Researcher: A lysine at the end of the phosphate-binding loop marks this site on shikimate kinase from Rothia.

The target sequence is: MQEGFLDRQRPIIMIGPMAAGKSYIGSHLARFYGYKFIDADTYFVEKFGPIPDFFREHGEAAFRRAETEVIREVLESPAFRNCIFSLGGGAPMTDSVAEMLRGETVIYVQVDAETVRPRIEGNKTRPLLQPNPVQRWKEIMNDRRSRYEELASYVLDARGNPGISQMTAEIQQFILSRKTRSSK

The starting minibinder, 65 residues long, is: NEYPDVDPEEVLFFYLERLFDYEMAKGVSLDEIRDKIYDALDHPENYSDKDVFDILDEALEALQQ

In silico complex, binder last:
């Protein structure tokens, strides 16, 4: 019990594609096991205001740089110890973000097209102008999967919609397994 | 009158992800604005930069409900 707040659990990072449920799973993990929960895009908005205004005023490259700084702040500041930190699906594709995540505890929420289909298609009975949102999701996933896999400390298999209690317990068991090594 | 340094596809995909997260968190459906985003992605020749940002402003308004 001699541990200072600087020695407490570093942020647990959640990554994965859109519609994977990163924030849903992360917020429940936080609630069930006593972590804080931080969404990177929400924190961005708190610091810089609405994201469309930021894009309009500063452009995409400036957005990615500011996003990187938000992520760096959360990872480096003692104020964010003991938190679950979810990233937007595109954030790990930025090389400087990927470099910061190497060595951290990174949970990749793995889903497939069949799992995300009802989320992406919604309750529409007729597609508008024949869009193919599941095919777009697959294309984006093809571009990103290898980066998610490279960065993952742990792959949470969320395919087929496992129960939230099961998924959060699985993540917590992994977090504890890493602490056992450091406490010695 | 242009919006420099913005790839319309990238900002549209970014907001599509935000809408999915919101729908999951709130248990609601925002199909109308998602359909506008899909149309802009599928038919970019029909949308100016201003049209894209008008869609994003509408998406932002929906996310504030």
């Amino acid at each position: 019990m001699q541990e200072g707040f600087l020695d407490r659990q570093r942020p647990i990072i959640m990554i994965g594609p859109m519609a994977a449920g990163k924030s849903y799973i992360g917020s429940h993990l936080a609630r069930f096991y006593g972590y804080k929960f931080i969404d990177a895009d929400t924190y961005f908005v708190e610091k810089f205001g609405p994201i469309p205004d930021f894009f309009r005023e500063h452009g995409e490259a400036a957005f990615r740089r500011a996003e990187t700084e938000v992520i760096r702040e959360v990872l480096e500041s003692p104020a964010f110890r003991n938190c679950i930190f979810s990233l937007g699906g595109g954030a790990p594709m930025t090389d400087s973000v990927a470099e910061m995540l190497r060595g951290e505890t990174v949970i990749y929420v793995q889903v497939d097209a069949e799992t995300v289909r009802p989320r992406i298609e919604g309750n529409k009975t007729r597609p508008l102008l024949q869009p193919n949102p599941v095919q777009r999701w697959k294309e984006i996933m093809n571009d990103r999967r290898s980066r998610y896999e490279e960065l993952a400390s742990y792959v949470l298999d969320a395919r087929g919609n496992p129960g939230i209690s099961q998924m959060t317990a699985e993540i917590q068991q992994f977090i504890l397994s890493r602490k056992t090594r450091s406490s010695k | 009158n242009e919006y420099p340094d913005v790839d319309p596809e990238e900002v549209l995909f970014f907001y599509l992800e935000r809408l999915f997260d919101y729908e999951m968190a709130k248990g609601v459906s925002l199909d109308e604005i998602r359909d506008k985003i899909y149309d802009a992605l599928d038919h970019p020749e029909n949308y100016s930069d201003k049209d894209v940002f008008d869609i994003l402003d509408e998406a932002l308004e929906a996310l504030q409900q």

What kind of evidence do we have on its variants?

Modeller: None of these binders has been made or assayed, so every structure and outcome is a prediction.

Researcher: What does E17V do, in the binder's first helix?

Modeller: The starting design has no reliable placement on the target, so Glu17 has no assignable partners. The candidate ranks lower. Its placement is also uncertain, leaving no contacts to explain why.

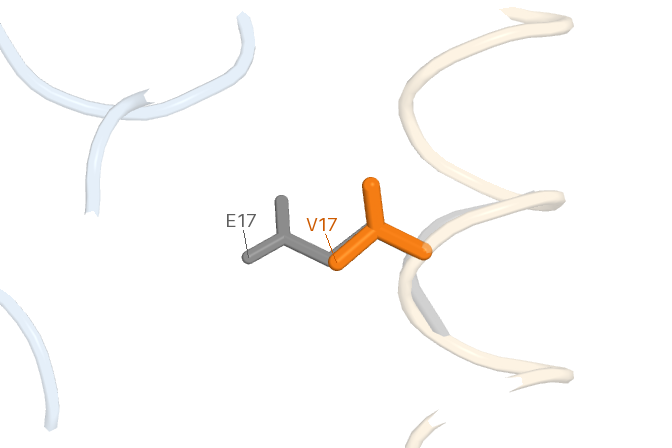
E17V, with the old binder laid onto the new pose and no target residue near enough to draw; close-ups show old side chains in gray, new ones in orange and target residues in blue. Each close-up shows one of several predicted models, with close polar atoms joined by dashes; only those that persist from model to model count as bonds in the text.

Researcher: And reversing a charge in that helix with E10K?

Modeller: Glu10 likewise has no defined partners. Predicted binding is essentially unchanged, and the binder still does not settle into place. The starting design remains the parent sequence.

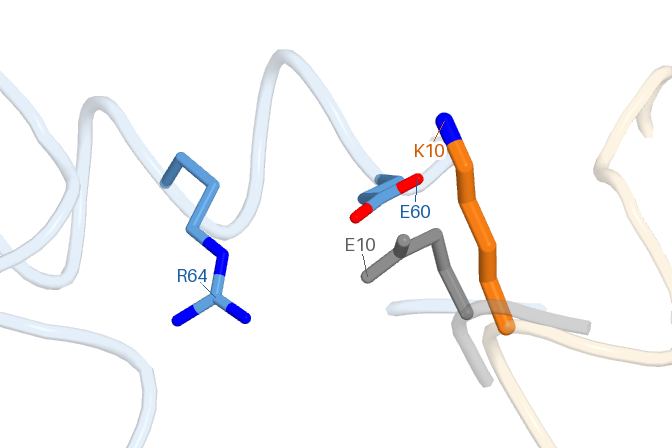
E10K, with target Glu60 and Arg64.

Researcher: What about F53M, in the third helix?

Modeller: What Phe53 touches is unclear at this stage. The mutation is predicted to destabilize the complex. It trades a rigid ring for a flexible chain, but without a trustworthy pose the cause stays open.

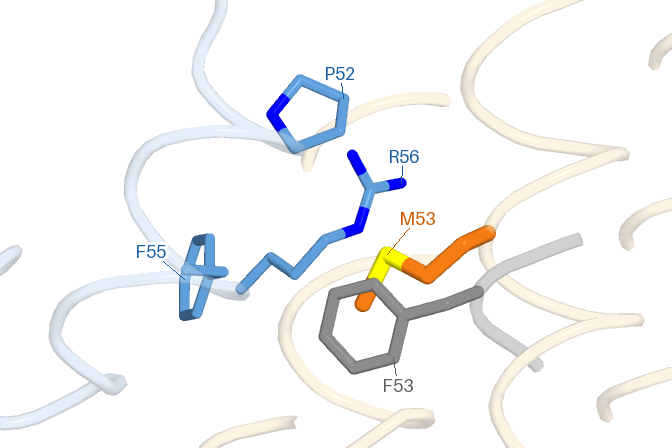
F53M, with target Pro52, Phe55 and Arg56.

Researcher: How does E9S/F13Y fare?

Modeller: Glu9 and Phe13, both in the first helix, have no dependable contacts yet. The candidate ranks about level with the parent sequence and is not kept. Its pose is unresolved, and neither mutation can be judged separately.

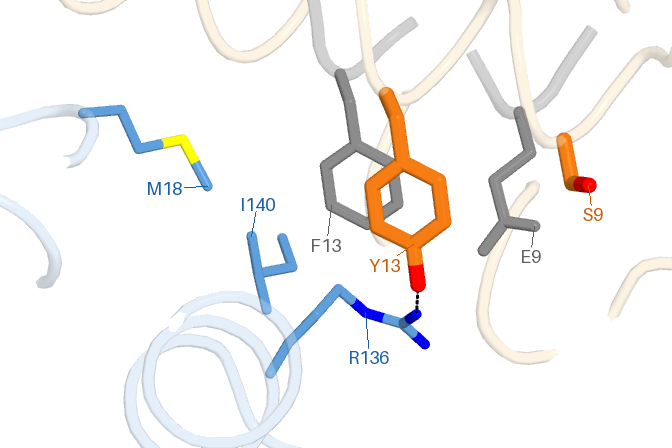
E9S/F13Y, with target Met18, Arg136 and Ile140.

Researcher: And H43N?

Modeller: His43 lies in a binder loop, with unknown partners. Asparagine makes no appreciable difference to predicted binding, and the placement stays uncertain, so histidine remains.

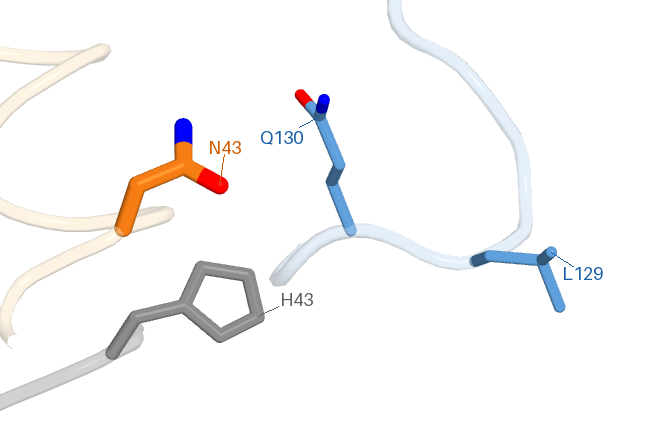
H43N, with target Leu129 and Gln130.

Researcher: What happens with E17D, which shortens the side chain by one carbon?

Modeller: Glu17 again offers no contacts for comparison. This candidate ranks higher and becomes the parent sequence. There is now a credible pose, in which binder Asp17 forms a salt bridge with target Lys22, the lysine you mentioned. It also rests against target Met18 and hydrogen-bonds to the backbone of target Gly89. A carboxylate plausibly suits a site shaped for phosphate. Since glutamate has the same charge and uncharged valine ranks lower still, both reach and charge seem to matter.

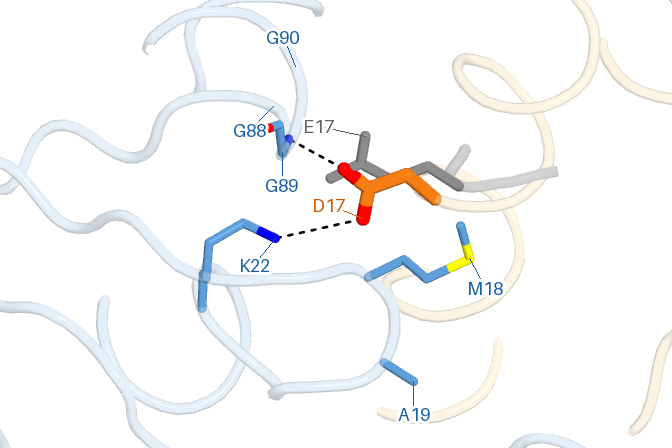
E17D, with target Met18, Ala19, Lys22 and Gly88 to Gly90.

Researcher: What about F13N, one helical turn away?

Modeller: In the parent sequence, Phe13 lies against target Met18, Arg136 and Ile140. Predicted binding is stronger with asparagine, and the mutation is carried forward. Asn13 only grazes target Met18 and Ile140, but other contacts shift. Binder Asp21 gains a hydrogen bond to target Ser23, and binder Tyr38 exchanges a hydrogen bond to the backbone of target Ile120 for packing against target Arg136. Binder Met24 leaves target Tyr24. Perhaps removing the bulky ring lets the binder seat itself more favorably.

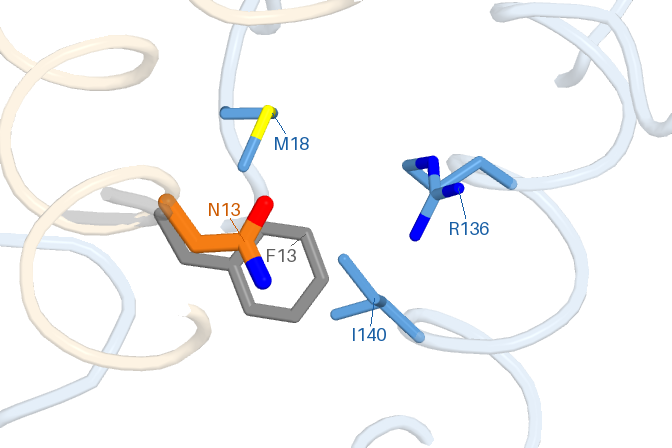
F13N, with target Met18, Arg136 and Ile140.

Researcher: How does D21Q compare?

Modeller: Asp21, in the first helix, touches and hydrogen-bonds to target Ser23, while sitting near the like charge of target Asp39. The candidate ranks lower. Gln21 keeps the hydrogen bond and removes the charge pairing, but loses the packing against that serine. The close fit of the shorter side chain may outweigh any repulsion.

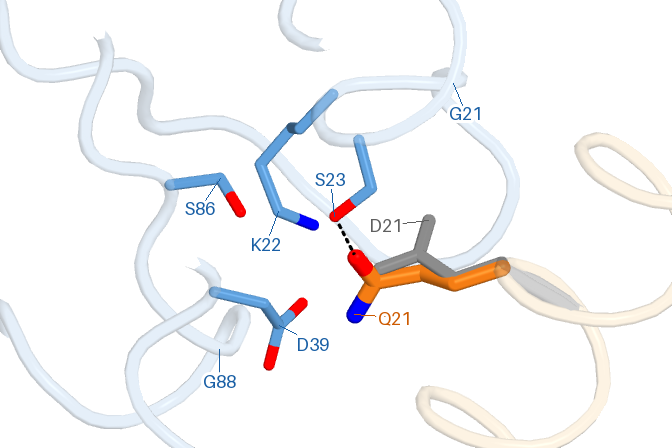
D21Q, with target residues including Lys22, Ser23 and Asp39.

Researcher: And R18P, in the same helix?

Modeller: Arg18 forms salt bridges with target Asp39 and Asp41 and leans on the latter. Predicted binding is far weaker. Pro18 has no lasting target contact, and binder Asp5 loses its backbone hydrogen bond with target Glu60. New packing of binder Phe20 on target Arg119 and binder Met24 on target Tyr24 does not compensate. Proline probably costs twice, removing the positive charge facing an acidic patch and straining the helix.

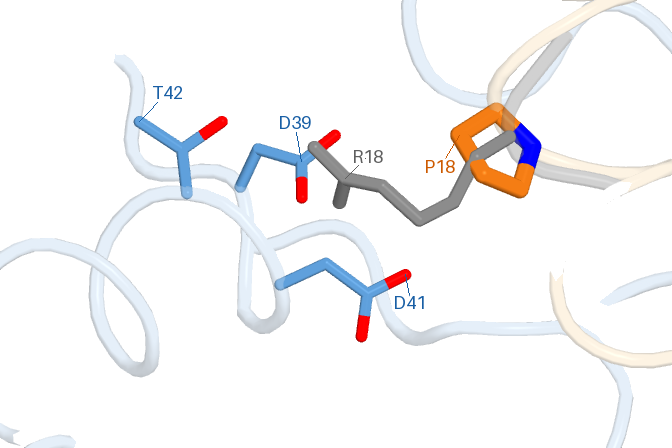
R18P, with target Asp39, Asp41 and Thr42.

Researcher: What comes of N13K/D21T?

Modeller: Asn13 brushes target Met18 and Ile140, while Asp21 holds target Ser23. The pair ranks far lower, and the binder no longer has a reliable placement. Lysine might be repelled by target Arg136, and branched threonine might fit the helix poorly, but neither can be blamed alone.

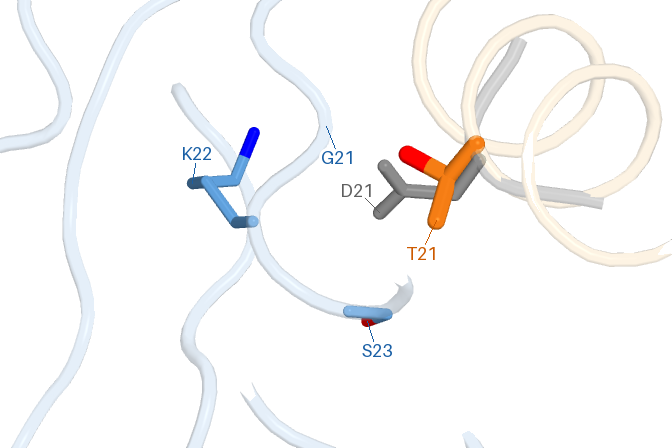
D21T, with the variant laid onto the earlier design's pose beside target Gly21, Lys22 and Ser23.

Researcher: What about enlarging two hydrophobic residues with V11L/L56F?

Modeller: Val11 in the first helix touches target Phe55, and Leu56 in the third touches target Pro52. Together the mutations are predicted to destabilize the complex greatly. Both new residues keep those partners, and binder Asn13 and Met24 gain packing on target Met18 and Tyr24 respectively. However, the backbone bond between binder Asp5 and target Glu60 disappears. Extra bulk at either position may push the binder out of register.

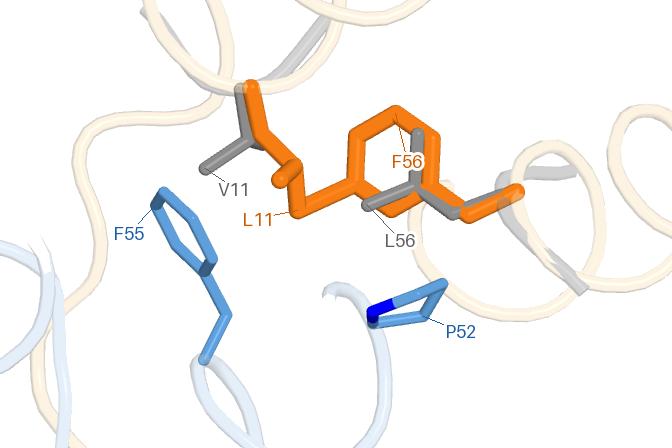
V11L/L56F, with target Pro52 and Phe55.

Researcher: And P4I, in the binder's opening loop?

Modeller: Pro4 makes only glancing contact with target Arg56 and Gly59. The candidate ranks far lower. Ile4 still skims that glycine, while the distant hydrogen bond from binder Asp21 to target Ser23 is lost. The local contacts hardly explain so large a drop; proline's rigidity may help hold the loop in shape.

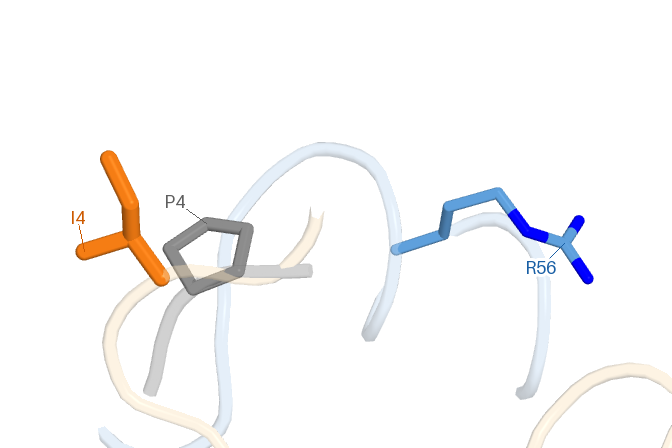
P4I, with target Arg56.

Researcher: How does D31S/L60E do?

Modeller: Asp31, in the second helix, hydrogen-bonds to the backbone of target Asn123. Leu60, in the third, rests on target Pro50 and Pro52. Predicted binding is much stronger, and this becomes the parent sequence. Ser31 has no persistent target contact, while binder Glu60 still lies against both prolines.

Elsewhere, binder Val11 gains packing on the target's own Glu60, binder Ala25 meets target Ser23, and binder Asp21 adds a hydrogen bond to the backbone of target Lys22. Binder Val6 and Glu10 lose packing on target Gly59 and Glu60 respectively, and binder Arg34 loses its bond to the backbone of target Ile120. Glutamate may cover the prolines while tolerating water better than leucine, or releasing position 31 may let the binder resettle. The credit cannot be divided.

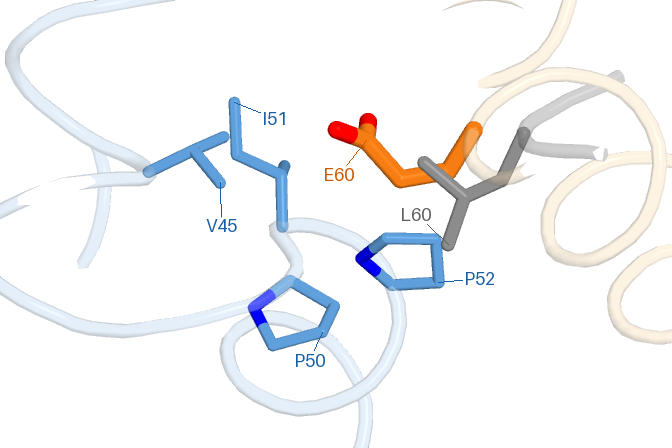
L60E, with target Val45, Pro50, Ile51 and Pro52.

Researcher: What does F14A do?

Modeller: Phe14 reaches from the first helix to target Asp41, Ile51, Phe55 and Phe63. Alanine is predicted to destabilize the complex. It makes no steady target contact, and binder Asp5, Asp7 and Val11 all lose interactions with target Glu60, although binder Asn13 gains packing on target Ile140. The ring likely fills a mostly hydrophobic pocket and steadies the neighboring loop.

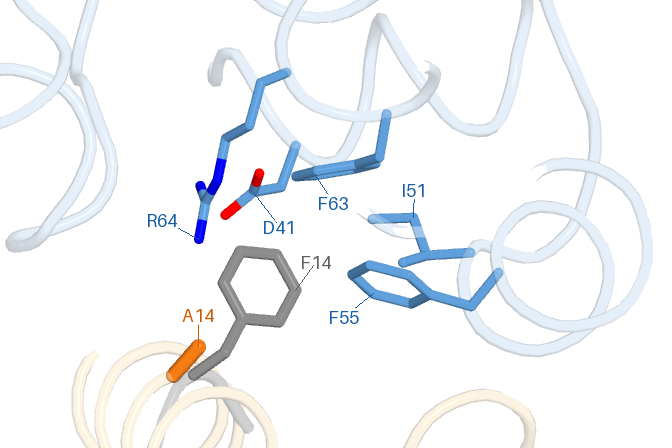
F14A, with target Asp41, Ile51, Phe55, Phe63 and Arg64.

Researcher: And L41K, in the second helix?

Modeller: Leu41 lies against target Arg136 and hydrogen-bonds to it through its own backbone. The candidate ranks about the same, so leucine stays. Lys41 keeps the packing, lacks the hydrogen bond and brings a positive charge near the arginine. Its long carbon chain may stand in for leucine, though the contacts do not explain why the other changes cost so little.

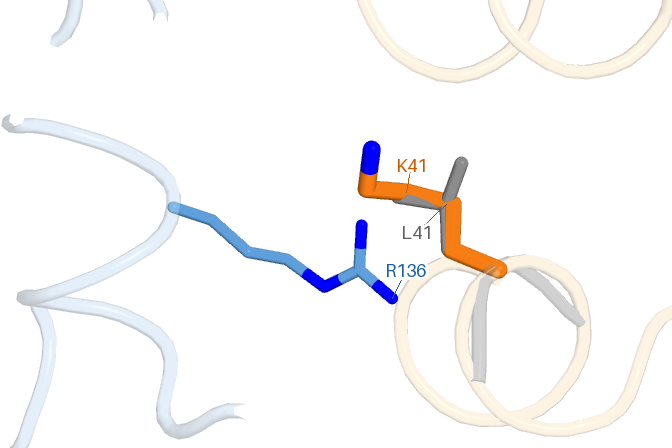
L41K, with target Arg136.

Researcher: Which design ranks highest overall?

Modeller: The one carrying F13N/E17D/D31S/L60E, which ranks far above the start and has a confidently predicted interface.

Its sequence is: NEYPDVDPEEVLNFYLDRLFDYEMAKGVSLSEIRDKIYDALDHPENYSDKDVFDILDEAEEALQQ

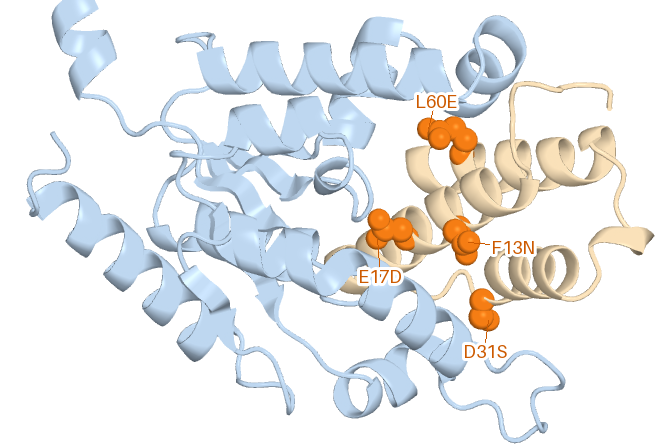
The whole final complex, with the target in pale blue, the binder in pale orange and the side chains that differ from the start as orange spheres.

Researcher: What does this target want from a binder?

Modeller: The predictions favor a first helix that meets three different surfaces. It offers a short acid at position 17 to target Lys22 and the Gly89 backbone, an arginine at 18 to the acidic patch around target Asp41, and an aromatic ring at 14 to target Ile51, Phe55 and Phe63. Aspartate is preferred over glutamine at binder position 21, beside target Ser23, and asparagine over phenylalanine at 13. Binder Ser31 and Glu60 are favored as a pair.

Around that core, the modelled binder loop bonds to target Glu60 through the backbones of Asp5 and Asp7, and binder Phe53 covers target Pro52, Phe55 and Arg56. Binder Phe20 and Met24 pack against the phosphate-binding loop, while binder Asp42 and Asp57 form salt bridges with target Arg136 and Arg56 respectively, though no candidate probes those four positions.

The predictions argue against proline at binder position 18, trimming Phe14 to alanine, swapping Pro4 for isoleucine, enlarging positions 11 and 56 together, and combining Lys13 with Thr21. They appear to favor side chains of fitting length and charge over added bulk.